The target is ATG10 from the yeast Ogataea, a ubiquitin-like-conjugating enzyme involved in autophagy.

Target sequence: MKENVFENNVAQLAHYIRHKCTNVRTERTVIFALACRDNIQLEIVVFYHQTYAAPLLTFRIWQLQVSDDIETRRLVFDQTLIDKLVTRNGSLRVDRRVDPAITLVDHPVLGKPFYQLHPCQSAQLLEDVALQGPESLEFWWNFYSSVLI

The site is mostly helical, with flanking loops, and mixes hydrophobic side chains with charged and polar ones. Our 88-residue minibinder meets it mainly through helices 1 and 2.

Starting design: PNERLLELLFFMLENNNGRQFLKLLAKILKKLKDKNIPEEAYEMLLEELIEKMESDDDDDDIDEEEWEELIKDLKEFYKEVKEKWEKQ

The two are predicted to dock like this:
Amino acid sequence: MKENVFENNVAQLAHYIRHKCTNVRTERTVIFALACRDNIQLEIVVFYHQTYAAPLLTFRIWQLQVSDDIETRRLVFDQTLIDKLVTRNGSLRVDRRVDPAITLVDHPVLGKPFYQLHPCQSAQLLEDVALQGPESLEFWWNFYSSVLI
Amino acid sequence: PNERLLELLFFMLENNNGRQFLKLLAKILKKLKDKNIPEEAYEMLLEELIEKMESDDDDDDIDEEEWEELIKDLKEFYKEVKEKWEKQ
Repeated sequence: MKENVFENNVAQLAHYIRHKCTNVRTERTVIFALACRDNIQLEIVVFYHQTYAAPLLTFRIWQLQVSDDIETRRLVFDQTLIDKLVTRNGSLRVDRRVDPAITLVDHPVLGKPFYQLHPCQSAQLLEDVALQGPESLEFWWNFYSSVLI
Repeated sequence: PNERLLELLFFMLENNNGRQFLKLLAKILKKLKDKNIPEEAYEMLLEELIEKMESDDDDDDIDEEEWEELIKDLKEFYKEVKEKWEKQ
């Protein structure tokens, strides 16, 4: 996907993201969002990666705890929790060939540790062949968000 | 490689709802018609998409007349696909 397709359609992409996420905000061309599932909260950051020449979905995991009516959260880096999350969405059962790899990286924009969903070649092929403009972003968001949410 | 694309589309169909997305998926499938694609899997995907579109009851972005026409058009497309492959 070309950078100008992403940059010109950040508002439309934020609209798609609000269907599954809360607290959606945009700073320049970076989109921040939260998604809650069970006792965890996903802190999602979407941006365009120059080297991959593609948008990336990156995230951190907060574990929510409620004790005596007080909600607290703790940042967690735990591969077992990620494996549970991906397995619950059925993404491993449906297609081992299309599951994006998830790795822990220094975030290129934020400079903090985040998990990163790597671009999937099959999804990029569909984006290039079948879709143009904001439709490519809608497909992109639905594919990668379905891995986690 | 085309088998992987169909598997991805099955994943998308199973994990997403809403008329706007199902309309997008129909557009993708139509553009894939003349690619080198496993016939049986492609037909199954079209059938499942049509069934899901017929059972989908919630989307404020597409009115009912437009939605019914999209379903009718996709059913006609499905018939054309089946006829083409029967001639091979």

All structures and binding outcomes here are computed predictions, not measurements. Mutations are always in the binder, and each mutant is built on and compared with the best design so far.

Problem: In helix 2, K27 forms a salt bridge with target E135, and K31 hydrogen-bonds to the target's A130 backbone. Is K27E/K31Y good or bad for binding?

Solution: Very bad, by prediction. No reliable pose emerges. Glutamate may repel E135, though the tyrosine could share the blame. We keep the starting design.

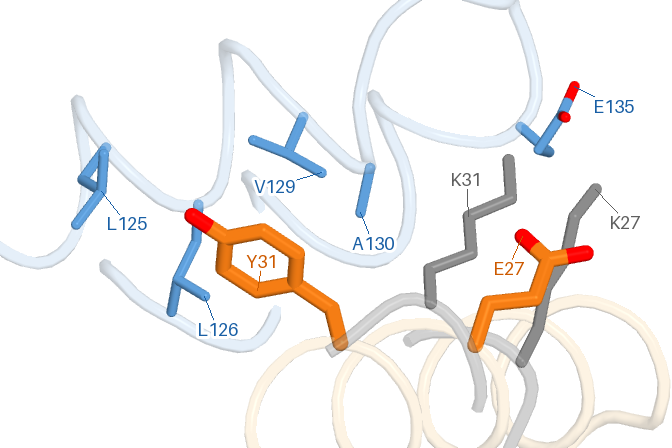
K27E/K31Y near target A130 and E135, with old side chains gray, new ones orange and target residues blue. Throughout, dashed lines are the polar contacts of just the one model drawn; only those that persist from model to model count as bonds in the text.

Problem: R4 and E7, in helix 1, sit near like charges, target R97 and D95, while K31 touches A130. Which way does R4L/E7Q/K31H move binding?

Solution: Neither way, the model suggests. L4 packs against target V98 and L125, Q7 hydrogen-bonds to D95's backbone, and H31 keeps only packing with A130. Relieved repulsion may offset lost contacts. The starting design stays.

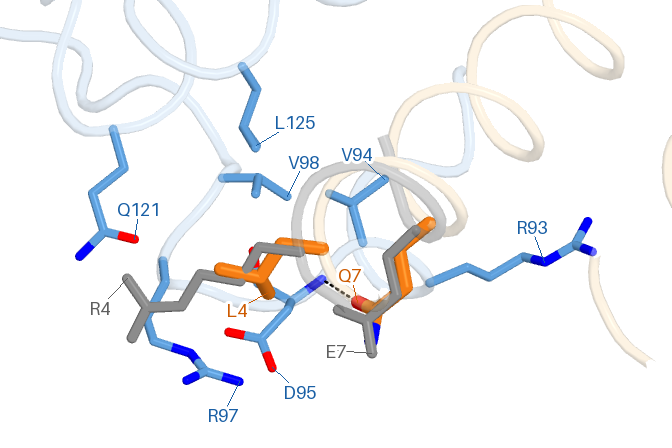
R4L/E7Q near target D95, R97, V98 and L125.

Problem: In helix 1, L8 touches target S122, A123 and F143, and F11 touches S91, V94, F143 and S146. Could L8Y/F11Y weaken the interaction?

Solution: Yes, it is predicted to. Both tyrosines find hydrogen bonds, but the binder shifts and loses packing on target L126. Two added hydroxyl-bearing groups may be hard to accommodate together.

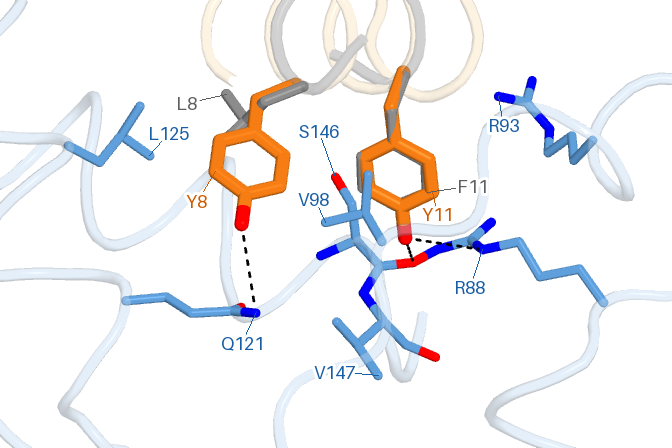
L8Y/F11Y near target R93, Q121, L125 and S146.

Problem: Loop residue P1 has no lasting target contact, and K35, after helix 2, grazes target V129. Is P1S/K35R good or bad?

Solution: Good, by prediction, and this becomes the best design so far. S1 and R35 only brush target L125 and D128. Binder L8 gains L126 and I28 gains V129, but the mutated residues' own contacts explain little.

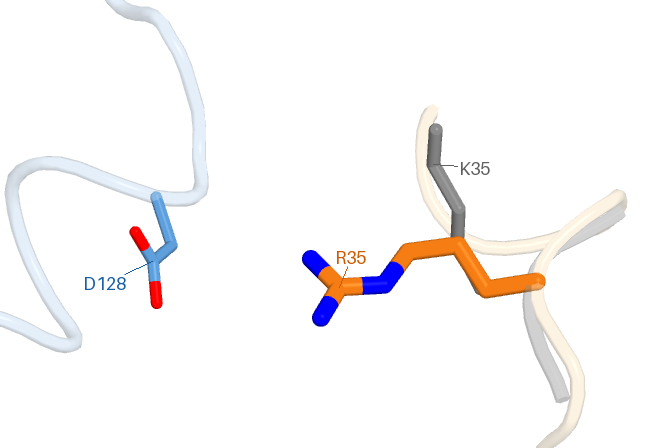
K35R near target D128, with the old binder overlaid on the new pose.

Problem: F11 now rests against target L92, F143 and S146, and F21, in helix 2, against N142. Where does F11Y/F21Q take binding?

Solution: Predicted binding holds steady. In a shifted pose, Y11 hydrogen-bonds to S146 and Q21 to N142. These polar neighbors seem to tolerate polar partners, but neither mutation is kept.

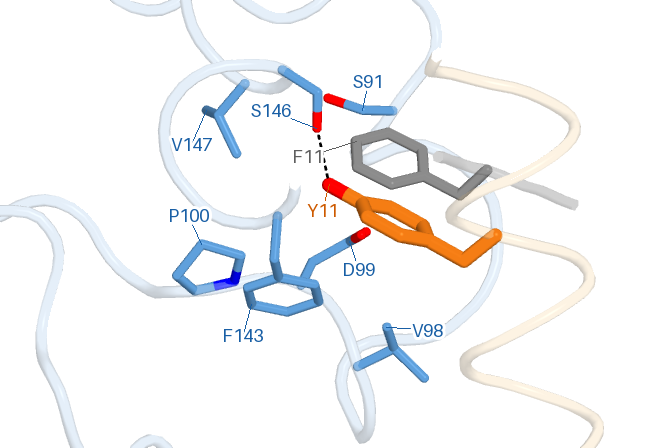
F11Y near target V98, F143 and S146.

Problem: In helix 2, L24 nestles against target L131, E135 and F139, while K27 pairs with E135. Could L24R/K27Y weaken binding?

Solution: Yes, severely, in the prediction. The model cannot place the binder with confidence. Putting a charge on a hydrophobic patch while removing a salt bridge is a plausible cause.

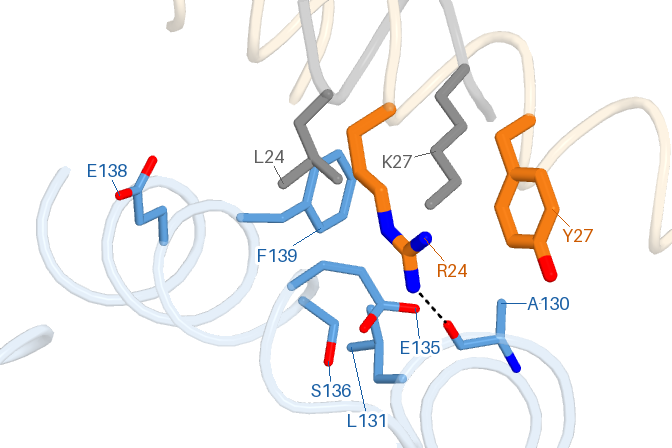
L24R/K27Y near target L131, E135 and F139.

Problem: E7 now lacks a steady partner, L24 covers that patch, and loop residue D61 hydrogen-bonds to target H15. Is E7D/L24P/D61E good or bad?

Solution: The prediction is bad. D7 grazes target V94, P24 retains only L131, and E61 loses H15. Proline probably covers less surface and may strain helix 2.

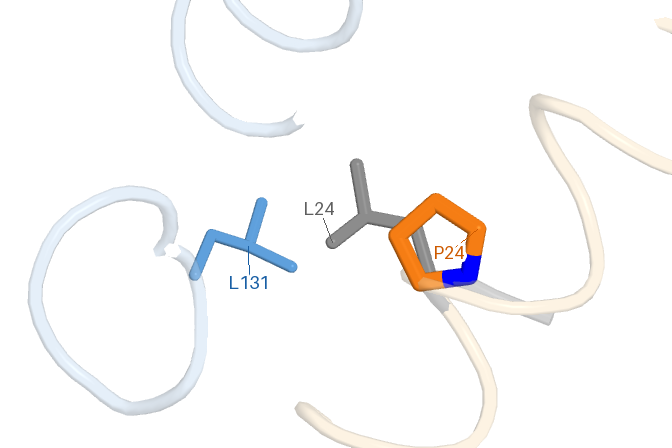
L24P near target L131, with the old binder overlaid on the new pose.

Problem: M12, in helix 1, lies against target F139, N142 and F143. L24 shares F139, and D61 bonds to H15. Which way does M12K/L24F/D61E move binding?

Solution: Predicted binding falls sharply, with no trustworthy pose. Lysine's charge probably suits the two aromatic rings poorly, although the other mutations may contribute.

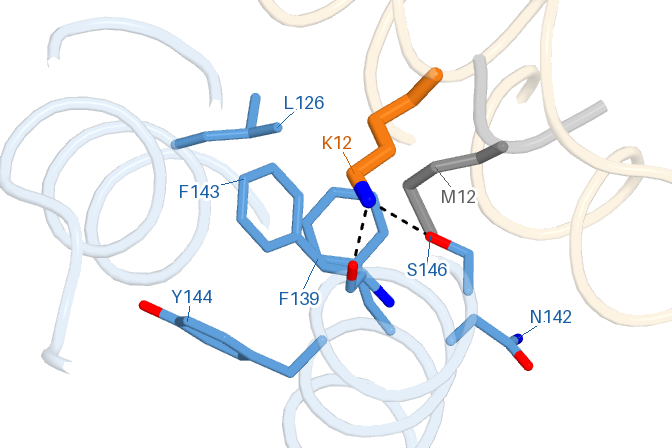
M12K near target F139, N142 and F143.

Problem: R4 now forms a salt bridge with target D99 and touches L125, while M12 covers F139 and F143. Could R4L/M12N weaken the interaction?

Solution: Yes, a large loss is expected, and no dependable pose appears. R4L was tolerated in an earlier combination, so suspicion falls on the short, polar asparagine.

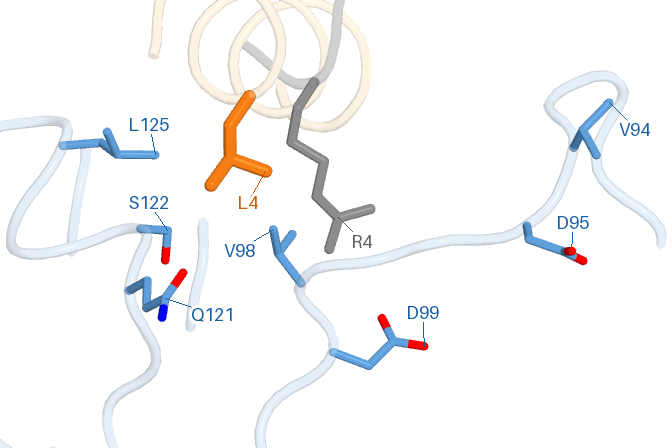
R4L near target V98, D99 and L125.

Problem: N15, in helix 1, hydrogen-bonds to target N89's backbone. In helix 2, L24 and I28 share target L131 and F139. Is N15D/L24M/I28G good or bad?

Solution: Very bad, the model predicts, and the pose is uncertain. Aspartate cannot donate asparagine's side-chain hydrogen bond, and glycine removes packing and helix stability. Either could matter, as could the methionine.

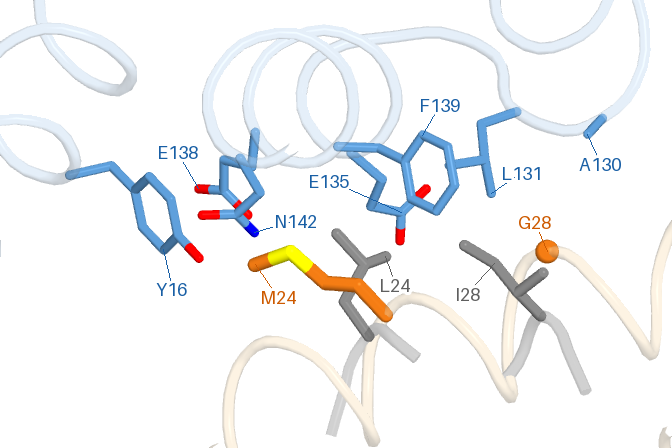
L24M/I28G near target L131, E135 and F139.

Problem: S1 brushes target L125, N15 contacts N89 and S146, and F21 leans on N142. What does S1L/N15G/F21M do to binding?

Solution: Predicted binding declines. L1 packs on L125 and M21 adds F139, but G15 loses its partners, and the shift pulls binder F11 off F143 and S146. N15 may help position helix 1.

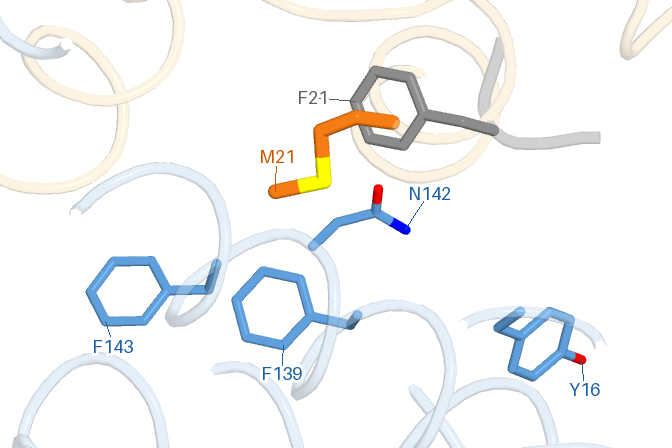
F21M near target F139 and N142.

Problem: I28 packs against target V129, L131 and F139, one helical turn from L24. Could L24V/I28Y weaken binding?

Solution: Yes, greatly, by prediction. V24 loses L131 and E135, while Y28 keeps isoleucine's partners and adds a hydrogen bond to target L126's backbone. The new shapes may fit poorly, though the contacts hardly explain so large a drop.

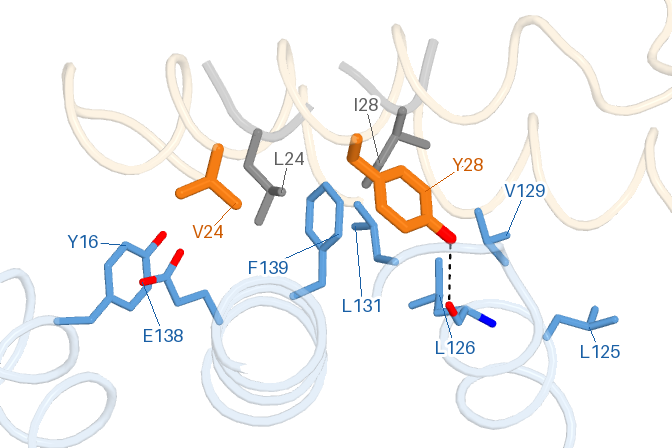
L24V/I28Y near target L126, V129, L131 and F139.

Problem: R4 pairs with target D99, F21 touches N142, and L24 sits against L131 and F139. Is R4I/F21H/L24F good or bad?

Solution: The forecast is very bad, without a credible pose. Both mutants carrying L24F fare this way, hinting that the ring crowds the patch, but neither isolates it.

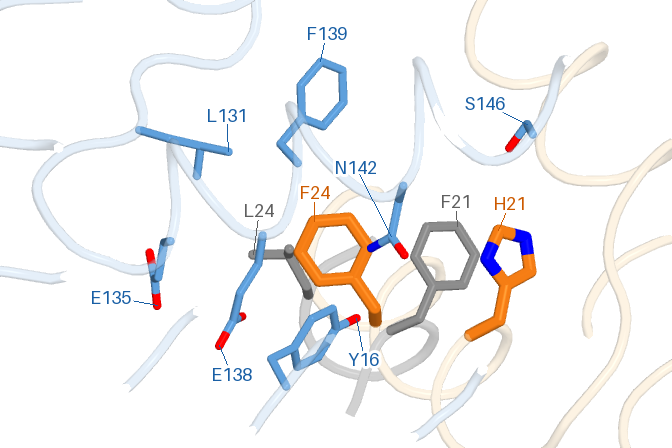
F21H/L24F near target L131, F139 and N142.

Problem: F11 and M12 share target F143, and R35 grazes D128. Which way does F11Y/M12I/R35I move binding?

Solution: Downward, in the model. The pose shifts, Y11 bonds to target L92's backbone, I35 meets V129, and I12 keeps only F143. Branched isoleucine may lack methionine's reach toward F139 and N142.

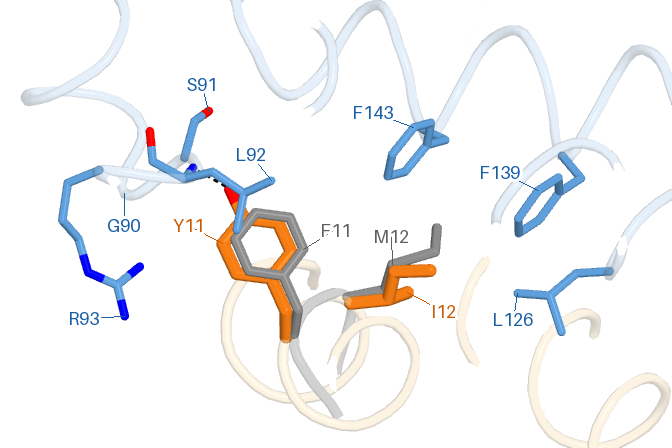
F11Y/M12I near target L92, F139 and F143, with the old binder overlaid on the new pose.

Problem: L8 packs on target L126 and F143, M12 on F139, N142 and F143, and F21 on N142. Could L8A/M12N/F21M weaken the interaction?

Solution: Yes, predicted binding drops steeply and no pose is convincing. Shrinking both L8 and M12 probably strips much of the hydrophobic cover from F143.

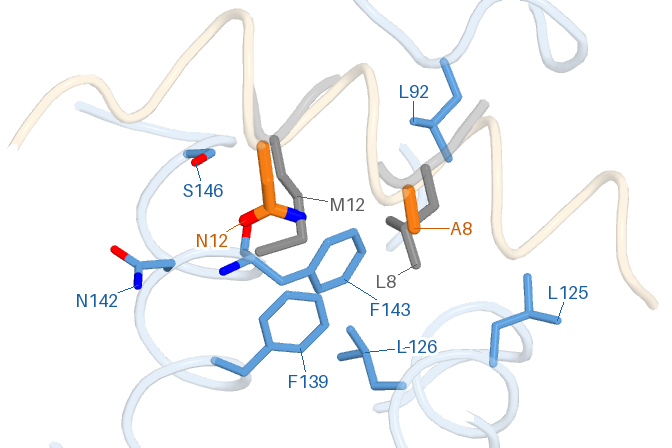
L8A/M12N near target L126, F139 and F143, with the mutant overlaid on the earlier pose.

Problem: L8 touches target L126 and F143, loop residue G18 has no steady partner, and Q20, in helix 2, touches target Y16. Is L8H/G18N/Q20H good or bad?

Solution: Good, by prediction, making this the best design so far. H8 packs on L125 and F143, N18 hydrogen-bonds to target H19, and H20 to E138. Adding polar contacts while keeping F143 covered may explain the gain, though no single mutation can claim it.

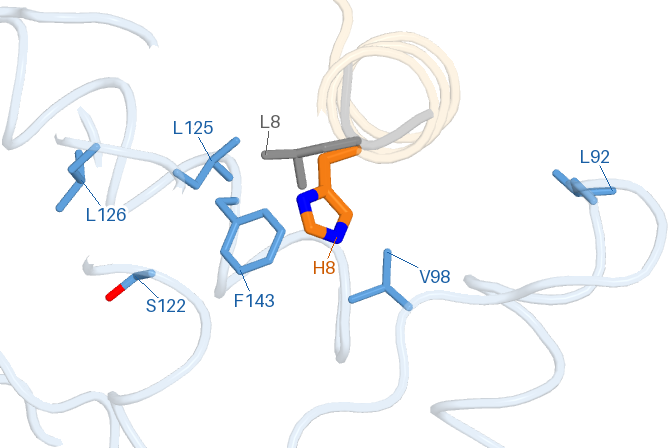
L8H near target L125, L126 and F143.

Problem: I28 rests on target V129, L131 and F139, while M44, in helix 3, has no lasting target contact. Where does I28A/M44E take binding?

Solution: Predicted binding deteriorates. E44 forms salt bridges with target R93 and R96, but A28 loses L131. The new charge pairs apparently fail to make up for lost packing.

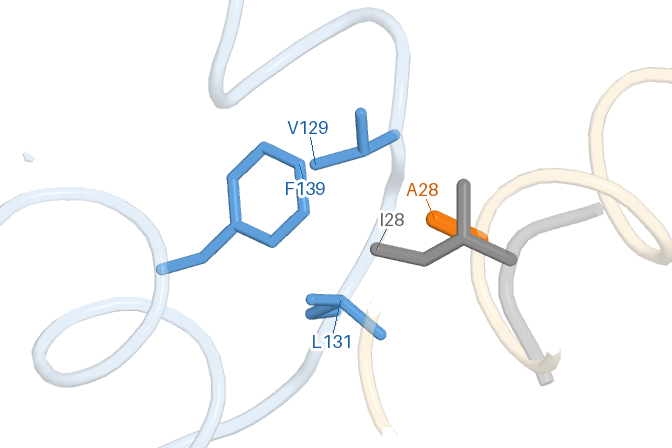
I28A near target V129, L131 and F139.

Problem: Neither K23, in helix 2, nor E39, in helix 3, steadily touches the target. Could K23Y/E39K weaken binding?

Solution: Yes, a large decline is predicted. Neither new residue gains a steady contact, yet the pose shifts and binder H8 loses target L125. Direct contacts leave the size of this loss unexplained.

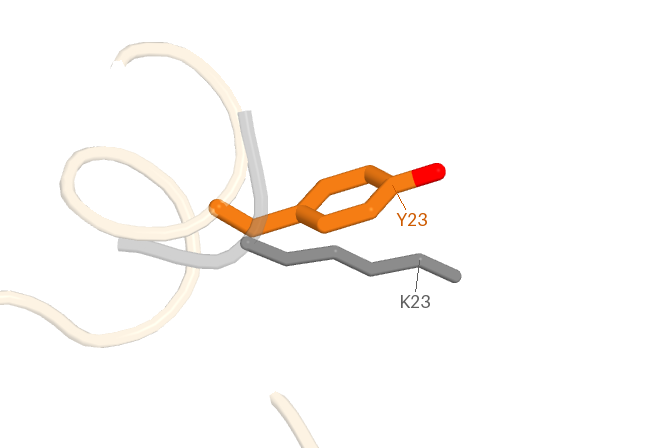
K23Y, with no target residue close enough to draw.

The best design overall carries P1S/K35R and L8H/G18N/Q20H. It has a confidently modeled interface and is predicted to bind far better than the starting design.

Final design: SNERLLEHLFFMLENNNNRHFLKLLAKILKKLKDRNIPEEAYEMLLEELIEKMESDDDDDDIDEEEWEELIKDLKEFYKEVKEKWEKQ

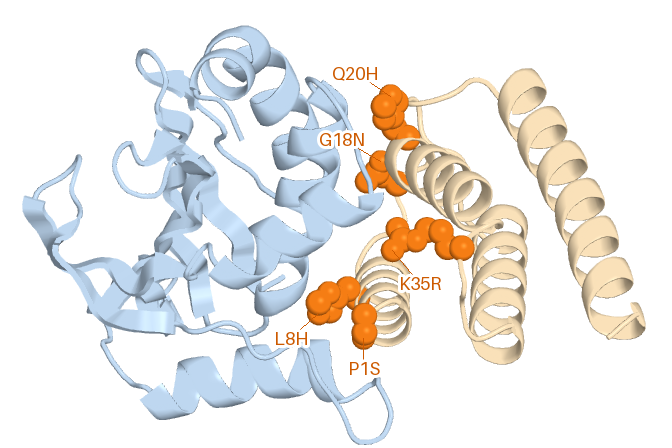
The final complex, with target pale blue, binder pale orange and side chains that differ from the start as orange spheres.

The predictions favor a hydrophobic center: flexible M12 across target F139 and F143, aromatic F11 beside it, leucine or histidine at binder position 8, and aliphatic L24 and I28 against target L131. Around it they favor polar partners: N15 for target N89, N18 for H19, H20 for E138, a positive K27 for E135, and K31 and R35 for the target backbone from D128 to A130.

Every mutant altering binder positions 12, 15, 24, 27 or 28 loses predicted binding, although none changes just one residue. The predictions argue against charged or short polar side chains at 12, reshaping 24 or 28, removing the positive charge at 27, and assuming that residues away from the interface are free to change.